# Substitutions in a 78-residue minibinder against adenosylcobinamide kinase

The binder covers a groove-like surface of the target where a glycine-rich loop, rich in backbone polar groups, meets two helical patches that mix greasy side chains with charged ones. The target is adenosylcobinamide kinase from Dissulfuribacter thermophilus, an enzyme of cobalamin biosynthesis; the sequence shown may be one domain of it. Both the structures and the binding outcomes here are computed, the outcomes being judged from predicted interfaces, and nothing is measured.

Target sequence: MTITNKKILIIGGARSGKTAFSLDIGRSLMQNAQGLYVATGEARDDEMAQKIKLHQAERGDNWDTLEEPVEIVTKLQKLDKNYGVVLIDCLTLWTSNLIERRGGKEEEYFNELYKWLRDAQQNVVIVTNEVGLGIVPGNSVARKYRELLGRLNQGIAKIADEVYVVIAGLSMKLKGGE

Starting binder sequence: GDFDDFDEDDLDDFDRILDRFDDETTLPLFLEAVRYISFGDDFDEDDFREAVRYMRRRTGDDDLAKAFVVVVYALFKL

In the starting model, binder residues L27, F30 and L31 on helix 2 pack against target residues that include I99, V141, A142 and Y145. Further along the same helix, binder R35 pairs with target E100 and hydrogen-bonds to N97, while binder F39 rests on M48, K51, I52 and H55. Binder helix 1 meets the target loop around G138 and N139, and binder helix 4 lies near V131, P137 and Y145. Each step below starts from the reference, the best design so far, and a substitution is carried forward only if predicted binding improves.

Step 1. Two substitutions are made together: D to L at position 23 and Y to F at position 73. In the reference, binder D23 hydrogen-bonds to target S140 and packs against V141, while binder Y73 packs against A14 and R15. Next to the reference, the double variant is predicted to bind the target worse, and the reference stands. L23 keeps V141 but loses the hydrogen bond to S140, and F73 keeps only A14. The loss of polar contact is a likely reason, though the two changes cannot be separated.

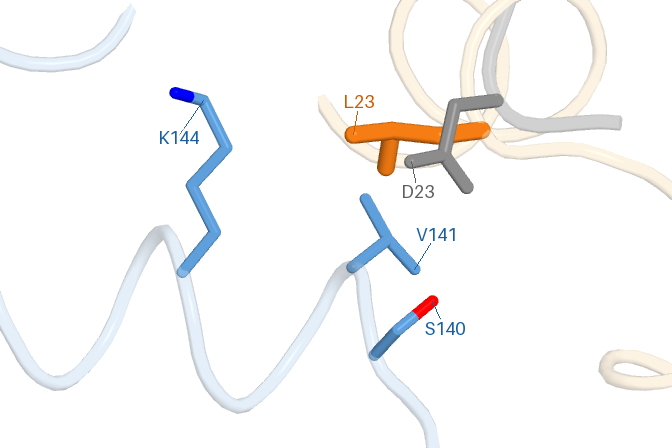
Close-up of D23L near target residues S140, V141 and K144, with the old side chain gray, the new one orange and the target's residues blue. Here and below, any dashes link polar atoms that lie close in one sampled model; the text counts only contacts that most of the models share.

Step 2. The substitutions are F to Y at position 30 and I to T at position 37, both on binder helix 2. F30 packs against target V141, A142 and Y145; I37 only grazes A14. The pair appears to impair predicted binding to the target, and neither is kept. Y30 still reaches all three of its target residues, and T37 has no lasting contact, so the contacts explain little. Both changes add a hydroxyl, which may be poorly suited to greasy surroundings.

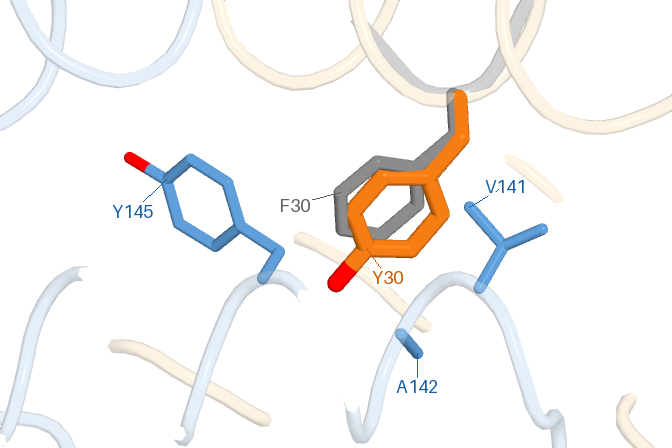
Close-up of F30Y beside target residues V141, A142 and Y145.

Step 3. The single substitution is E to R at position 8, on helix 1, where the glutamate has no lasting contact with the target. E8R seems to leave predicted affinity intact, and the reference is unchanged. R8 lightly brushes target I135 and V136, while binder T26 loses its packing against V141. Reversing the charge probably matters little here because neither side chain engages a charged partner.

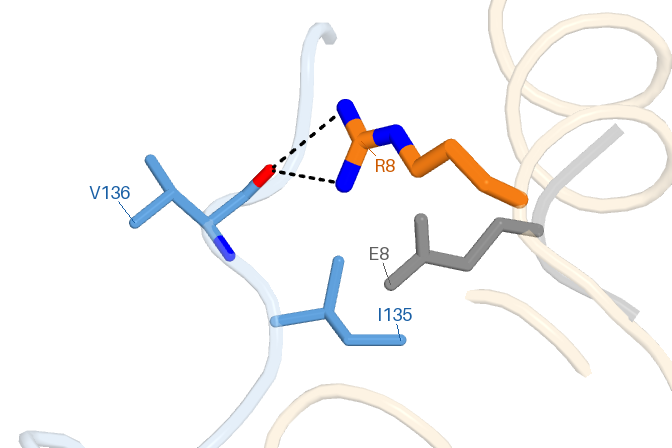
Close-up of E8R beside target residues I135 and V136.

Step 4. I to V at position 37 is combined with L to K at position 75. I37 has its slight contact with target A14, and L75, on helix 4, packs against V131, P137, Y145 and R146. With both changes, predicted binding comes out weaker than for the reference, which is retained. V37 has no lasting contact. K75 gives up V131, Y145 and R146 for I135 and P137, and binder L11 and D15 lose packing on the neighbouring target loop. A charged side chain in a largely greasy site is a plausible cause, but the pairing leaves some doubt.

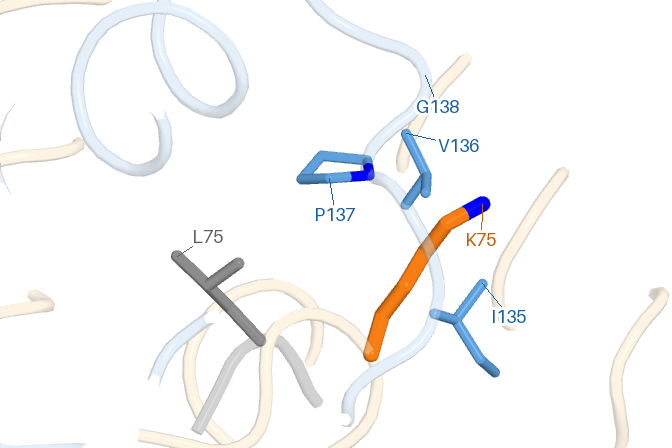
Close-up of L75K, with the old binder laid onto the new pose, near target residues I135, V136, P137 and G138.

Step 5. The substitution is L to E at position 78, the last residue of the binder. L78 packs against target G12, G13, E130 and L133. Next to the reference, the L78E variant is predicted to bind the target equally well, and L78 stays. E78 contacts only G13, but it also hydrogen-bonds to that residue's backbone. This new polar contact may offset the lost packing.

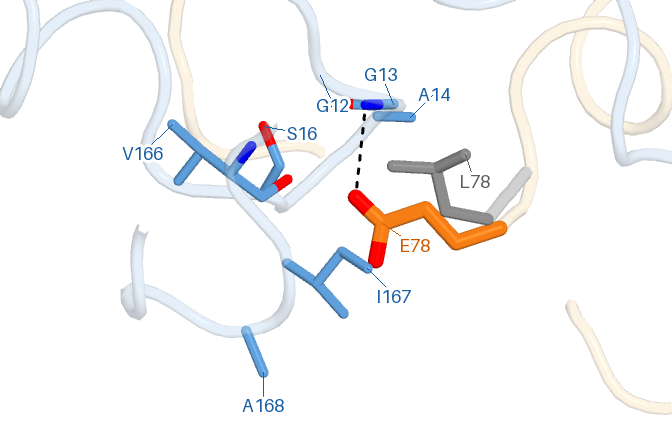
Close-up of L78E near target residues G12, G13, A14, S16, V166, I167 and A168.

Step 6. Two helix 2 substitutions are combined: F to L at position 30 and R to A at position 35. F30 packs against target V141, A142 and Y145. R35 forms a salt bridge with E100, hydrogen-bonds to N97 and packs against R44 and L93. The pair appears to impair predicted binding to the target by a large margin, and both are dropped. L30 loses Y145, and A35 keeps only faint contact with R44, M48 and L93. The loss of charge pairing and of bulk together is the likely reason; their shares are unknown.

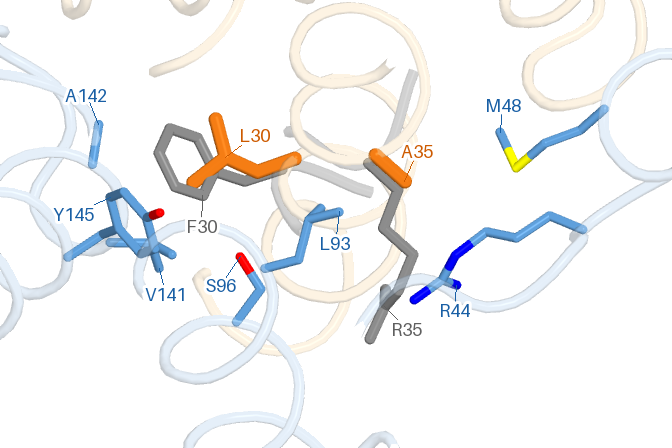
Close-up of R35A and F30L near target residues R44, M48, L93, S96, V141, A142 and Y145.

Step 7. The substitution is R to V at position 53, on helix 3, where the arginine has a marginal contact with target E47. R53V seems to leave predicted affinity intact, and R53 remains in the reference. V53 has no lasting contact, and binder T26 and E50 also lose packing, on V141 and E47 respectively. R53 probably contributes little because its contact is so slight to begin with.

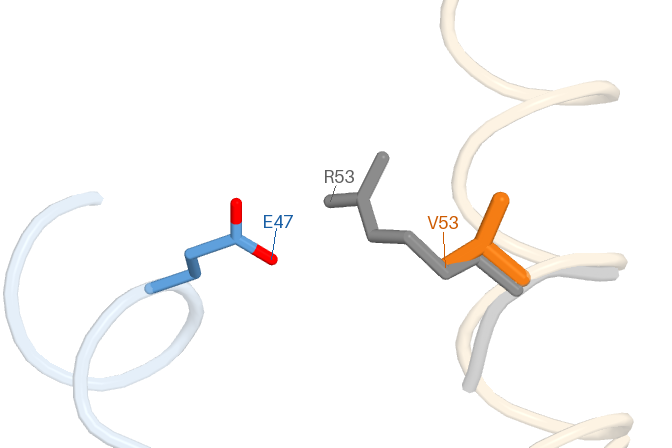
Close-up of R53V beside target residue E47.

Step 8. T to D at position 26 is combined with F to N at position 39. T26 packs against target V141, and F39 covers M48, K51, I52 and H55. With both changes, predicted binding comes out far weaker than for the reference, which is kept. The binder's placement is no longer predicted reliably, so no new contacts can be read. Putting an acid and a polar amide where the reference has packing contacts may be the cause, but the two effects are not isolated.

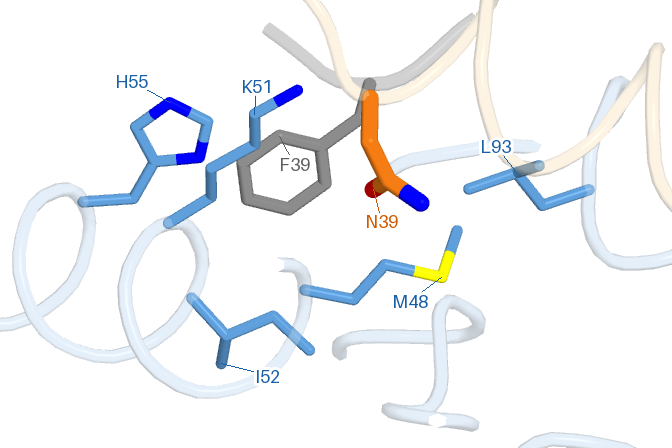
Close-up of F39N near target residues M48, K51, I52, H55 and L93.

Step 9. The substitutions are D to N at position 19 and F to L at position 39. D19 hydrogen-bonds to target N139, and F39 packs against M48, K51, I52 and H55. Next to the reference, the double variant is predicted to bind the target better, so N19 and L39 both enter the new reference. N19 keeps N139 and adds a hydrogen bond to the backbone of G138. L39 packs against M48, K51 and L93, and its backbone hydrogen-bonds to H55. The extra polar contact and the well-fitted aliphatic side chain are both possible reasons, and neither can be credited alone.

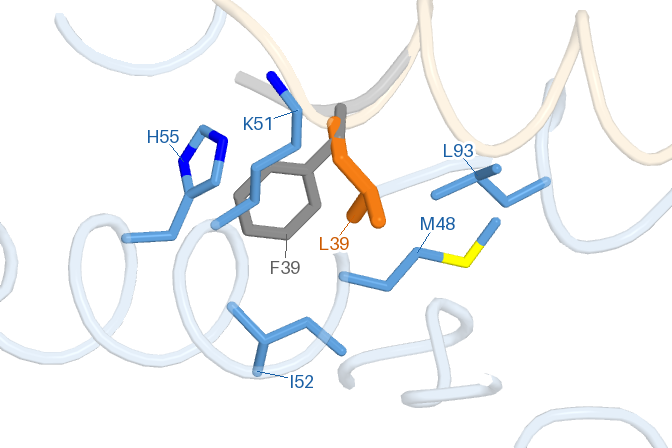
Close-up of F39L near target residues M48, K51, I52, H55 and L93.

Step 10. The substitution is L to N at position 78. In the new reference, L78 packs against target G12, G13 and E130. L78N appears to have no effect on predicted binding to the target, and L78 is retained. N78 packs against L133 instead. The end of the chain probably tolerates a change in polarity, as it does with glutamate in step 5.

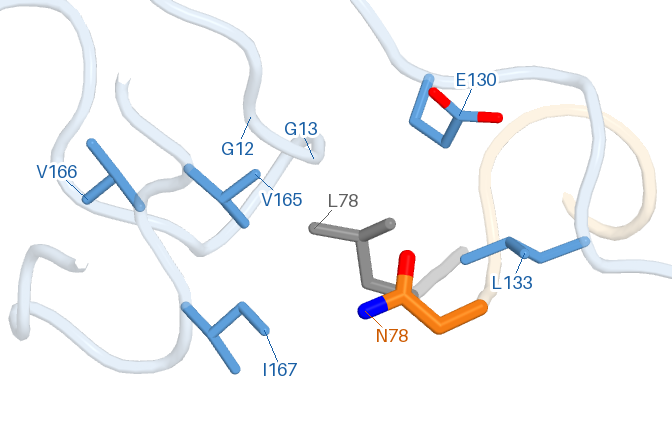
Close-up of L78N near target residues G12, G13, E130, L133, V165, V166 and I167.

Step 11. The substitution is L to Y at position 75, where the leucine packs against target V131, Y145 and R146. L75Y seems to diminish predicted affinity, and the reference keeps L75. Y75 loses all three contacts and packs against I135 and P137, while binder N19 loses its hydrogen bond to N139 and L11 its packing on I135. The larger tyrosine probably does not fit the space that leucine fills.

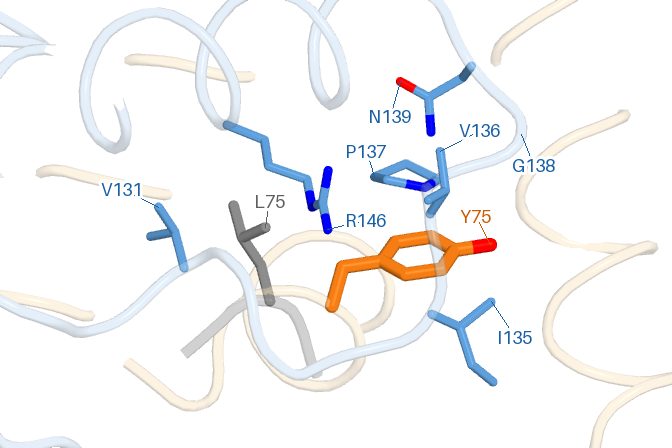
Close-up of L75Y near target residues V131, I135, V136, P137, G138, N139 and R146.

Step 12. F to I at position 30 is combined with D to R at position 47, on helix 3. F30 packs against target V141, A142 and Y145; D47 forms a salt bridge with R15. With both changes, predicted binding comes out weaker than for the reference, which stands. I30 loses Y145, and R47 sits close to K51, which carries the same charge. Binder D4 takes up the salt bridge with R15. Lost aromatic bulk and charge repulsion are both reasonable explanations, and this pair cannot decide between them.

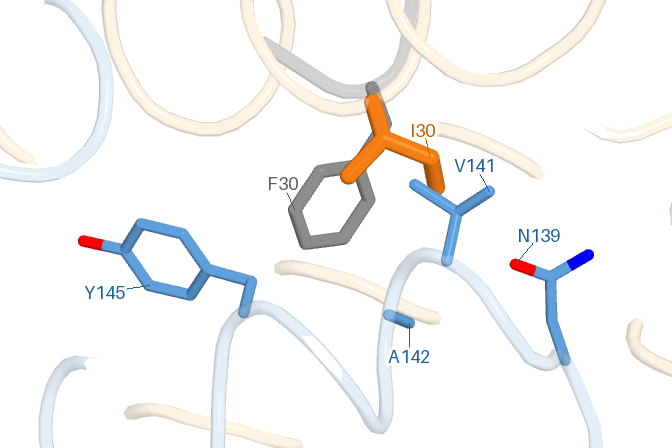
Close-up of F30I near target residues N139, V141, A142 and Y145.

Step 13. The substitutions are E to P at position 32, on helix 2, and R to P at position 57, on helix 3. E32 touches target M48 only lightly, whereas R57 forms a salt bridge with E47. Next to the reference, the double variant is predicted to bind the target far worse, and neither proline is kept. P32 has the same light contact, and P57 has none that lasts. Since proline disrupts helices, damage to the binder's own fold is a more likely cause than the lost salt bridge alone.

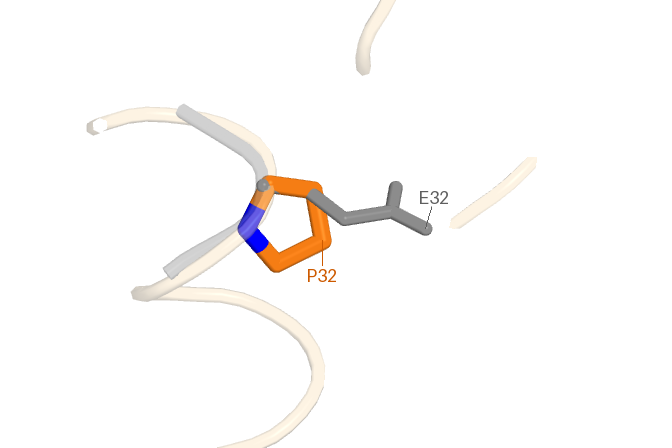
Close-up of E32P, with no target residue close enough to be drawn.

Step 14. The substitutions are L to Q at position 31 and R to G at position 35. L31 packs against target S96, I99 and E100; R35 has its salt bridge with E100, its hydrogen bond to N97 and packing against M48 and L93. The pair appears to impair predicted binding to the target severely, and the reference is unchanged. Q31 gains hydrogen bonds to R44 and N97 but loses I99, while G35 barely reaches M48 and L93. The loss of the arginine's charge and length probably outweighs the new polar contacts, though the changes are not separated.

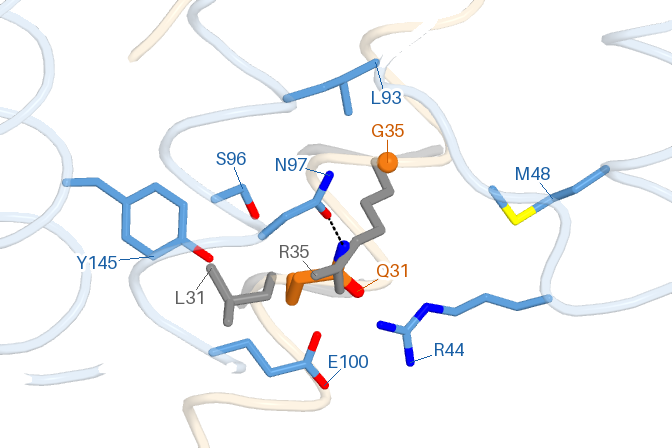
Close-up of L31Q and R35G near target residues R44, M48, L93, S96, N97, E100 and Y145.

Step 15. The single substitution is D to S at position 15, on helix 1. D15 hydrogen-bonds to the backbone of target G138 and packs against the same residue. D15S seems to enhance predicted affinity, and S15 joins N19 and L39 in the reference. S15 makes the same two contacts. Elsewhere, binder D4 regains its salt bridge with R15, D41 packs against T19 and V71 against P137. The aspartate has no positively charged partner at this site, so a neutral side chain may suit it better.

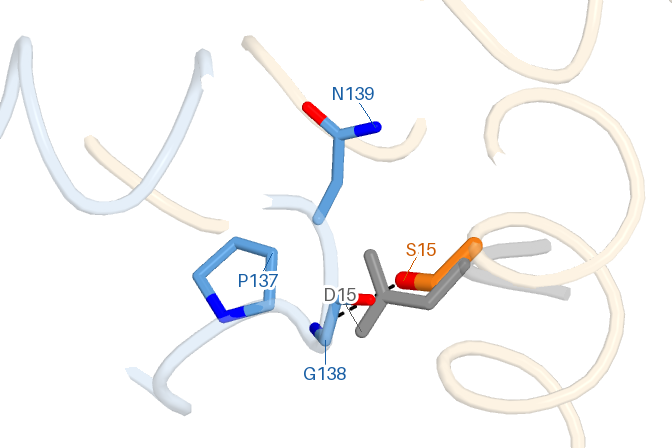
Close-up of D15S near target residues P137, G138 and N139.

Step 16. S to E at position 38 is combined with L to I at position 75. S38 packs against target L93, and L75 packs against P137, Y145 and R146. With both changes, predicted binding comes out about equal to the reference, which is kept. E38 forms a salt bridge with K18, hydrogen-bonds to N129 and packs against C90, T92 and L93; I75 packs against V131, P137 and A142. Binder D4 loses its salt bridge with R15, and D41 its packing on T19. These losses may cancel what E38 gains.

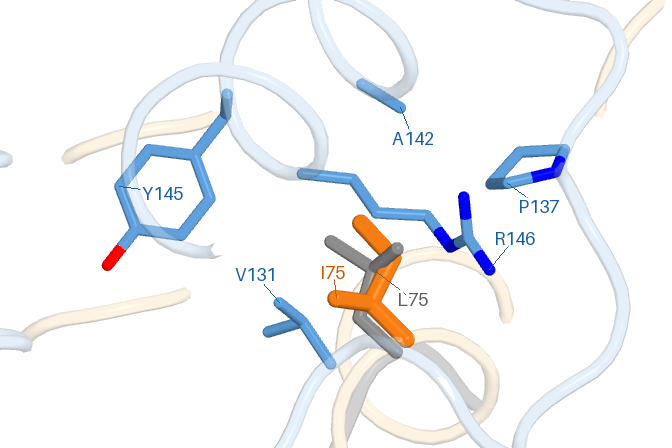
Close-up of L75I, from the variant that also carries S38E, near target residues V131, P137, A142, Y145 and R146.

Step 17. L to I at position 75 is now made alone, from the same leucine contacts with target P137, Y145 and R146. Next to the reference, the L75I variant is predicted to bind the target equally well, and L75 stays. I75 again packs against V131, P137 and A142, while the salt bridge between binder D4 and target R15 is lost. The similar size and greasiness of the two side chains probably explain the even result.

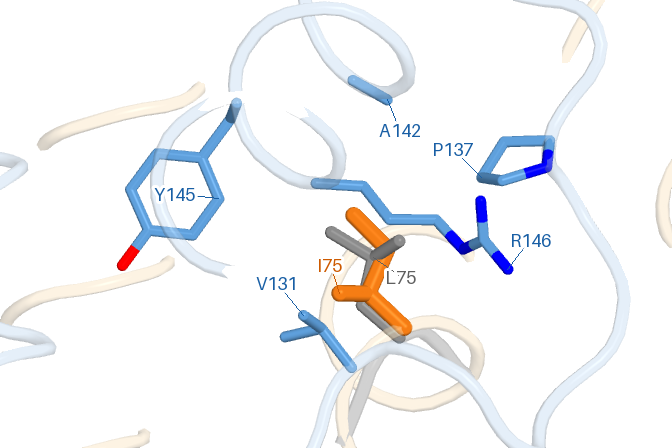
Close-up of L75I made alone, near target residues V131, P137, A142, Y145 and R146.

The overall best design is therefore the reference from step 15, which carries D19N, F39L and D15S and is predicted to bind better than the starting design.

Final binder sequence: GDFDDFDEDDLDDFSRILNRFDDETTLPLFLEAVRYISLGDDFDEDDFREAVRYMRRRTGDDDLAKAFVVVVYALFKL

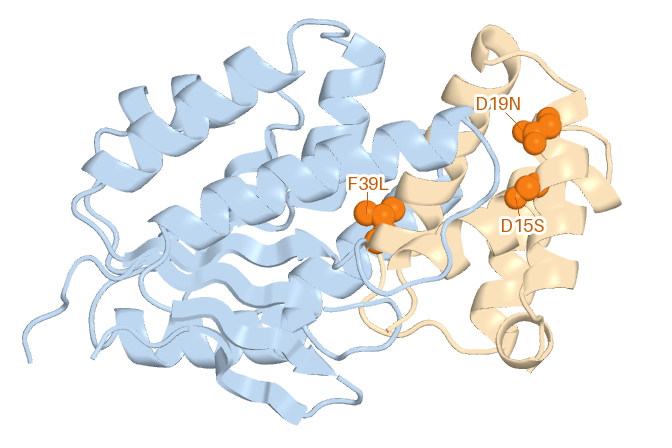
The whole final complex, with the target pale blue, the binder pale orange and the side chains that differ from the start shown as orange spheres.

What this target wants from a binder, as far as the predictions show, is a helix with a greasy face and one well-placed arginine. They favor phenylalanine at position 30, against V141, A142 and Y145: tyrosine, leucine and isoleucine all fare worse there, though each is tested alongside another change. They also favor leucine at position 31 and arginine at position 35, the latter reaching E100 and N97, with the same reservation. Position 39 needs a greasy side chain over M48 and K51; leucine appears in the improved design, and asparagine in a failed pair.

Facing G138 and N139, the predictions favor small, neutral polar side chains. Serine at position 15 is supported by a test on its own, while asparagine at position 19 shares its credit with L39. Position 75 accepts leucine or isoleucine, but tyrosine is too much, and lysine also does poorly in a pair. Positions 8, 53 and 78 tolerate changes of charge or polarity and offer little leverage. What to avoid is proline within helices 2 and 3, the loss of the arginine at position 35, and polar or charged replacements on the greasy face of helix 2.